Scientist: A phenylalanine near the target's C-terminus stands out in this site, among aliphatic side chains, a tyrosine and two glutamates. The target is a DNA-binding helix-turn-helix protein from Bacillota, possibly just one domain of it.

Target sequence: MLREALRQNLKKFRKEAHFSQEQIARQLGVNRATYTYYETGKTTPSVEDLYLLSQLYGRAMEEFFQ

Starting minibinder, 86 residues: MTVVEILVKAFKTMNPEPRRFLAEYQVEDLKDKKRREKFLRELEEAAKKYPQVAGDAREFAEEVLRDSEKAVEILVKIISKILAAQ

Predicted complex (target, then binder):
């Protein structure tokens, strides 16, 4: 349930901020496949990655889980 | 920023339930040995700056693989004490 919210919000917030998956992967320093796995739930981002995403998207970290 | 510092910053605006969830999220991530060893070093450094969490940091290291529920409770306590000391 919270992991499902995470997957959905990662995609939603990225699109709302007008970033491609490739652009975000570049910002995080991961390859595009790894970032795609975050959005499908195959791999879970670290707290450090979530923090960077929160700064890039202008969202509080807890919003990823709501 | 260290993960400890990230957690402290996040706790500033969180109610208790999101705080516990974020601690659970971090403890699950520490099943990875490399991430666990890095985080334990970060806790050790934090304990030098905030001696009041030194015992908790040692207890966390003992419990993180043994009892994840207890480790979560200890982590919440550590971060809350650091936040209160700022």
């Amino acid at each position: 349930m919270l992991r499902e919210a995470l997957r959905q919000n990662l995609k939603k917030f990225r699109k709302e901020a007008h970033f491609s998956q490739e652009q975000i992967a570049r910002q995080l320093g991961v390859n595009r496949a790894t970032y795609t796995y975050y959005e499908t739930g195959k791999t879970t981002p670290s707290v450090e990655d979530l923090y960077l995403l929160s700064q890039l998207y202008g969202r509080a970290m807890e919003e990823f889980f709501q | 920023m260290t993960v400890v510092e990230i957690l402290v910053k996040a706790f500033k605006t969180m109610n208790p339930e999101p705080r516990r969830f974020l601690a659970e999220y971090q403890v699950e991530d520490l099943k990875d040995k490399k991430r666990r060893e890095k985080f334990l070093r970060e806790l050790e450094e934090a304990a030098k700056k905030y001696p009041q969490v030194a015992g908790d940091a040692r207890e966390f290291a003992e419990e993180v693989l043994r009892d994840s529920e207890k480790a979560v409770e200890i982590l919440v306590k550590i971060i809350s004490k650091i936040l209160a000391a700022q």

Colleague: The structures and outcomes here are all computed, and none comes from an assay. Initially, the binder's first helix lies against the target's Val47, Glu48, Tyr51 and Met61. Its second helix covers a largely hydrophobic patch that includes Leu2, Leu6 and that phenylalanine, Phe65.

Scientist: Each step swaps residues in the current lead, beginning with the starting design. Is binding gained or reduced with M14Q?

Colleague: Reduced, in the prediction, so the lead stays. The binder's loop residue Met14 rests against the target's Glu62, while glutamine finds no lasting partner. Methionine may suit the nonpolar stem of that glutamate better than an amide does.

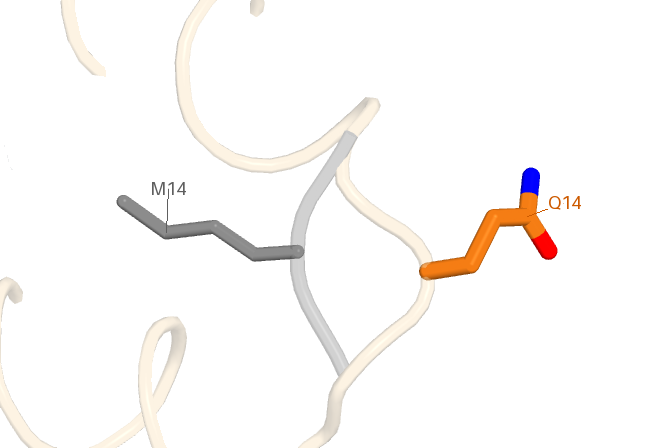
M14Q, with the old binder overlaid on the new pose and no target residue near enough to draw; close-ups show old side chains in gray, new ones in orange and target residues in blue. Only one of the repeated predictions is pictured each time, with dashes for its possible hydrogen bonds; the description keeps to bonds found in a majority of the models.

Scientist: Is V3H likely to hurt the interaction?

Colleague: Yes, it's predicted to, and Val3 stays. From the binder's first helix, valine meets the target's Val47 and Glu48, but histidine reaches only Glu48. Losing the hydrophobic contact probably outweighs relief of a repulsion between the binder's Glu42 and Glu48.

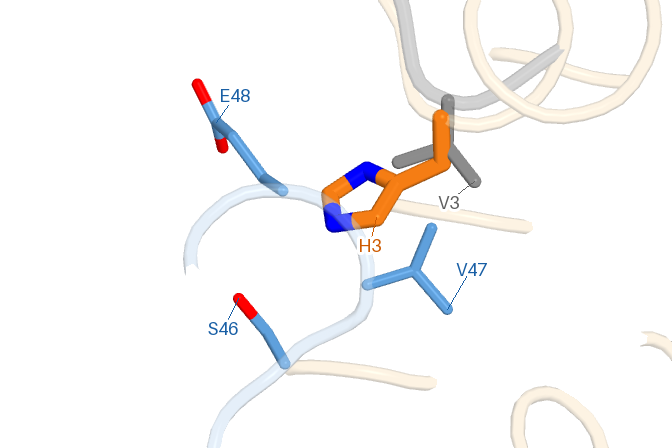
V3H beside the target's Ser46, Val47 and Glu48.

Scientist: How does binding shift, if at all, with K9L?

Colleague: Sharply downward in the model, so it's dropped. Lys9, in the first helix, both leans on the target's Tyr51 and hydrogen-bonds to it. Leucine keeps the packing but cannot form the bond. Contacts also rearrange around the target's Leu2, Val47 and Glu62, so that bond may be only part of the explanation.

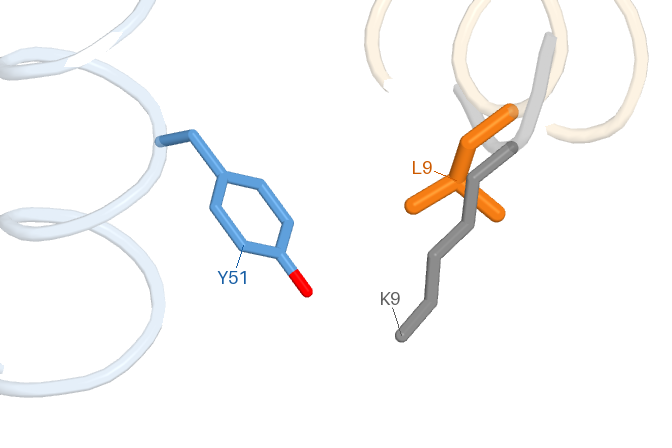
K9L beside the target's Tyr51.

Scientist: Does F21Y with K38N impair binding?

Colleague: No, predicted binding is about the same, and the lead is unchanged. In the second helix, Phe21 touches the target's Leu2 and Phe65, while tyrosine keeps only Leu2. In the third, asparagine gives up Lys38's salt bridge to the target's Glu48. New contacts with the target's Met61 and Glu62 may compensate.

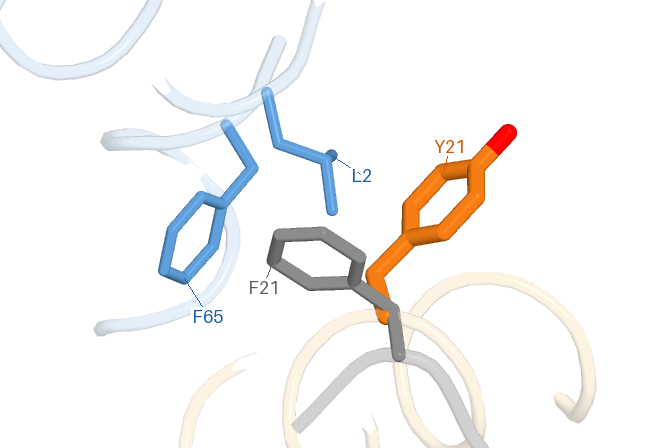
F21Y beside the target's Leu2 and Phe65.

Scientist: Which direction does affinity move with M14N?

Colleague: Downward, as computed, so Met14 remains. Like glutamine, asparagine loses the target's Glu62. Both amides are shorter on nonpolar surface than methionine, which may be what this spot needs.

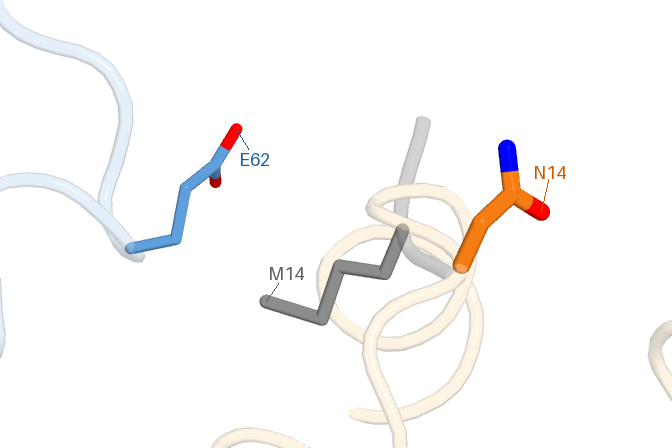
M14N beside the target's Glu62.

Scientist: Is binding gained or reduced with T13G plus F21M?

Colleague: Gained, by prediction, and this becomes the current lead. The loop's Thr13 only grazes the target's Glu62, and glycine loses even that. Met21 retains both Leu2 and Phe65 on the target. A flexible side chain might fit them better, or glycine might ease the loop, but neither swap can be credited alone.

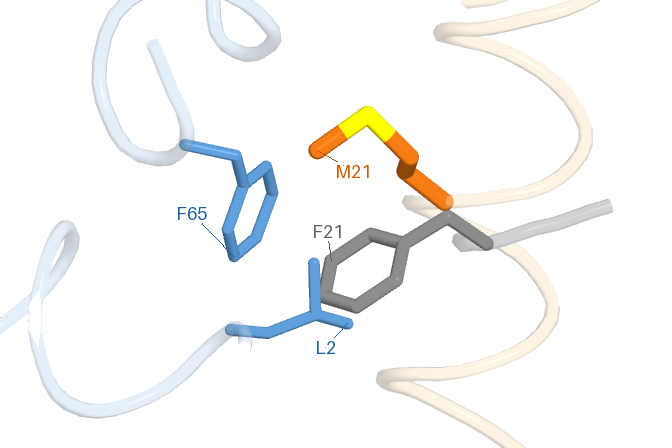
F21M beside the target's Leu2 and Phe65.

Scientist: Is G13T with M21A likely to hurt?

Colleague: Yes, it's expected to, so Gly13 and Met21 stay. Threonine brushes the target's Glu62 again, while alanine reaches Leu2 but no longer Phe65. The binder's Lys9 also stops resting on Tyr51. Less hydrophobic coverage is a plausible cause, though the loop changes too.

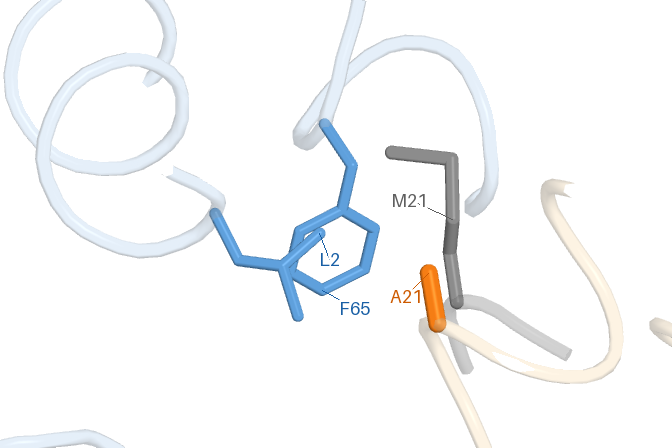
M21A beside the target's Leu2 and Phe65.

Scientist: How does binding shift with V3F and A10I?

Colleague: Downward in the model, and neither is kept. Phe3 merely skims the target's Ser46, Val47 and Glu48, where valine sits snugly against the last two. Ile10 engages Tyr51 and Met61, whereas alanine only grazes Met61. But the binder's Met1 and Ile6 each lose a contact, and Lys9 loses its hydrogen bond, suggesting that added bulk displaces the first helix.

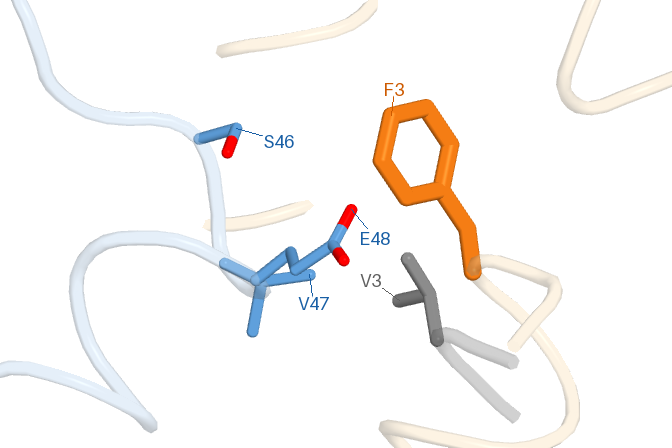
V3F beside the target's Ser46, Val47 and Glu48.

Scientist: Does L7M with D29S impair binding?

Colleague: No, predicted binding improves, and the lead takes both. Leu7 in the first helix and Asp29 in the second only brush the target's Val47 and Ser46, respectively, and their replacements make no stable contact. The benefit may be indirect: the binder's Arg35 now meets Ser46 and hydrogen-bonds to the backbone of Thr44.

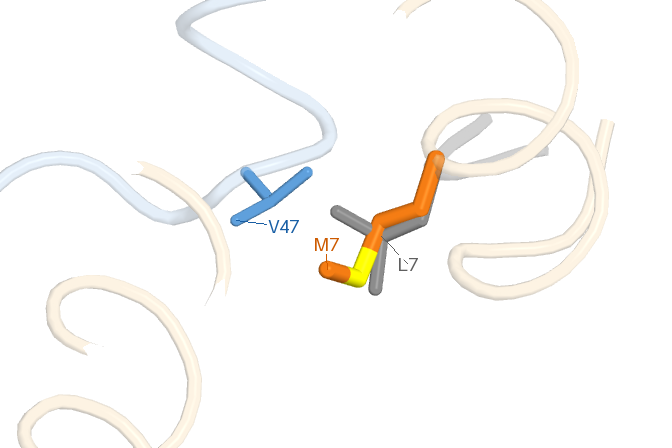
L7M beside the target's Val47.

Scientist: Which way does affinity move with I6Y?

Colleague: Downward, as computed, so Ile6 stays. This first-helix isoleucine nestles among the target's Glu48, Tyr51 and Met61. Tyrosine loses Met61, and the binder's Met1, Val3 and Lys9 each give up an interaction. The ring probably fits poorly in a space that suits a compact, branched side chain.

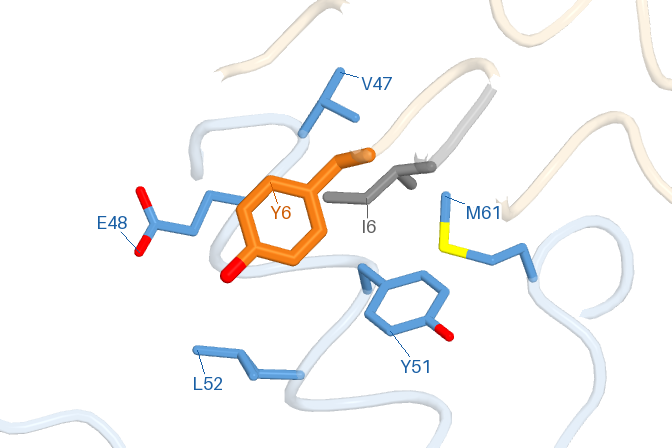
I6Y among the target's Val47, Glu48, Tyr51, Leu52 and Met61.

Scientist: Is binding gained or reduced with R35T?

Colleague: Neither; the prediction is essentially unchanged, and the lead keeps Arg35. Threonine at this third-helix position loses both the bond to the target's Thr44 backbone and the Ser46 contact. They seem dispensable, which casts doubt on them as the reason L7M with D29S helps.

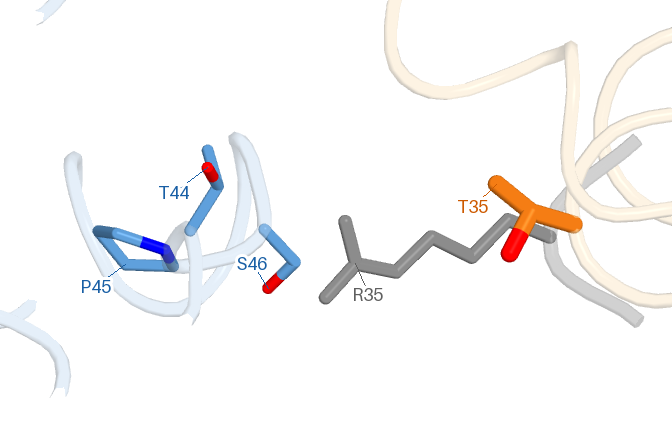
R35T beside the target's Thr44, Pro45 and Ser46.

Scientist: Is M14K with L22Y likely to hurt?

Colleague: Yes, according to the model, and both are dropped. Despite its positive charge, Lys14 loses methionine's contact with the target's Glu62. In the second helix, Tyr22 trades leucine's contact with Phe65 for Met61 and a hydrogen bond to the Glu62 backbone. The binder's Pro18 also leaves Glu62. The new bond apparently cannot repay the lost packing.

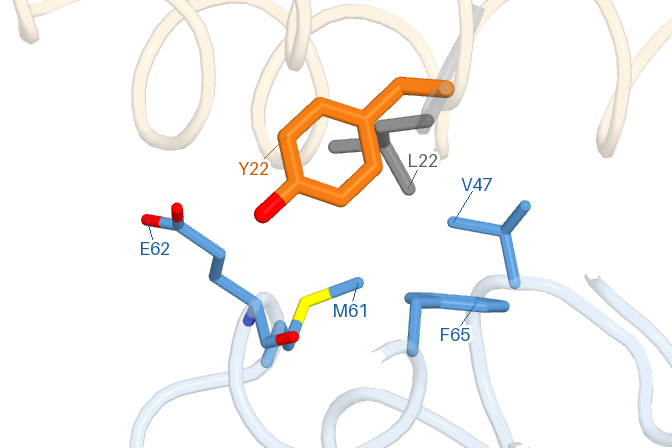
L22Y among the target's Val47, Met61, Glu62 and Phe65.

Scientist: How does binding shift with P18R and E24Y?

Colleague: Steeply downward in the prediction, so the lead stands. Both sit in the second helix. Arg18 touches the target's Glu62 as proline does, and Tyr24 settles against Leu2, which glutamate only grazes. These contacts don't explain the drop.

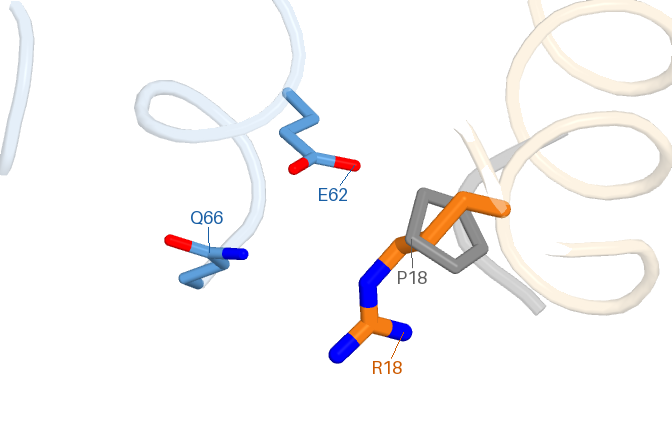
P18R beside the target's Glu62 and Gln66.

Scientist: Does Y25I impair binding?

Colleague: No, it's predicted to improve binding, giving a new lead. From the second helix, Tyr25 touches the target's Leu6, Thr44, Val47, Leu50 and Phe65 and hydrogen-bonds to the Pro45 backbone. Isoleucine meets just Thr44, Ser46 and Phe65. The binder's Lys9 and Arg35 lose their hydrogen bonds and Gln26 leaves Val47, but Asn15 gains bonds to Glu62 and Pro18 reaches Phe65. The smaller side chain may let the binder seat itself better.

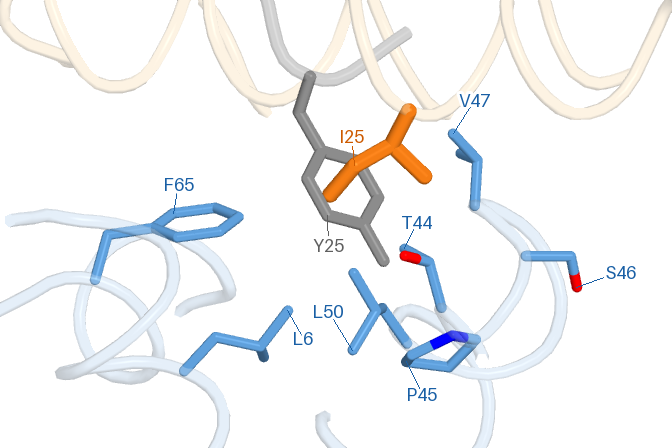
Y25I among the target's Leu6, Thr44, Pro45, Ser46, Val47, Leu50 and Phe65.

Scientist: Which direction does affinity move with N15R?

Colleague: Hardly anywhere, as computed, so Asn15 stays. This loop residue bonds to the target's Glu62 through both backbone and side chain. Arginine keeps only the backbone bond, and the binder's Ile6 loses Met61. The asparagine side chain therefore seems optional.

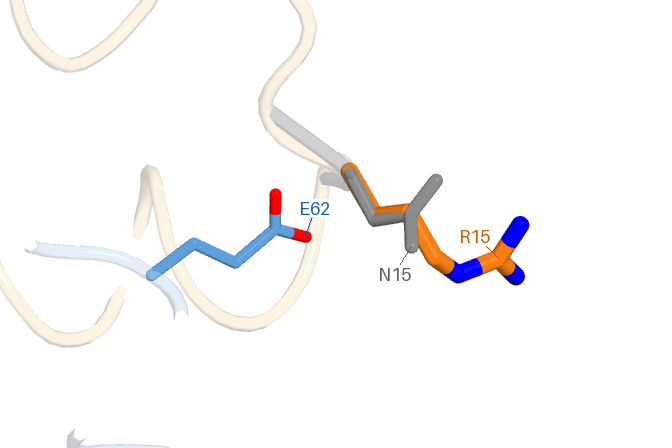
N15R beside the target's Glu62.

Scientist: Is binding gained or reduced with I6M plus M14F?

Colleague: Reduced, by prediction, and neither is adopted. Met6 keeps the target's Glu48 and Tyr51 but loses isoleucine's hold on Val47 and Met61. Phe14 adds Met61 and Phe65 to methionine's Glu62 contact, yet the binder's Asn15 and Pro18 both let go of Glu62. Either swap could be responsible.

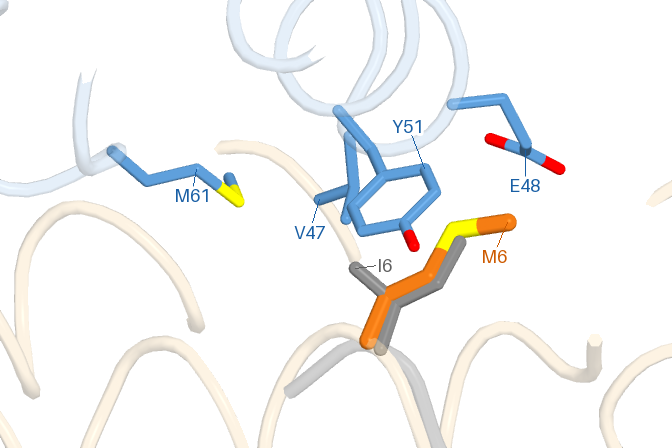
I6M among the target's Val47, Glu48, Tyr51 and Met61.

Scientist: Which design comes out best overall?

Colleague: The one carrying L7M, T13G, F21M, Y25I and D29S. Its predicted binding is far better than the starting design's, and its interface is modelled with confidence.

Final sequence: MTVVEIMVKAFKGMNPEPRRMLAEIQVESLKDKKRREKFLRELEEAAKKYPQVAGDAREFAEEVLRDSEKAVEILVKIISKILAAQ

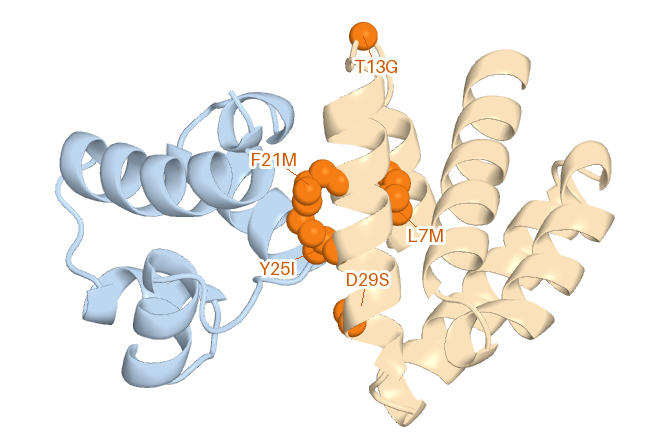
The final complex, with the target pale blue, the binder pale orange and side chains that differ from the start as orange spheres.

Scientist: So what does this target want from a binder?

Colleague: The predictions favor moderately sized hydrophobic side chains. On the binder's first helix, that means branched Val3 and Ile6 against the target's Val47 and Glu48, with Ile6 also reaching Tyr51 and Met61. On the second, Pro18, Met21, Leu22 and Ile25 surround the target's Phe65. Between them, the binder's Met14 and the Asn15 backbone hold the target's Glu62.

At the rim, the binder's Glu24 and Glu28 form salt bridges with the target's Arg3, though neither is tested alone, and the binder's Arg35 pairs with Glu48 but appears replaceable in an earlier lead.

The predictions argue against amides at binder position 14, rings at 3 or 6, leucine at 9, and P18R combined with E24Y. They favor a good overall fit over extra contacts from any one large side chain.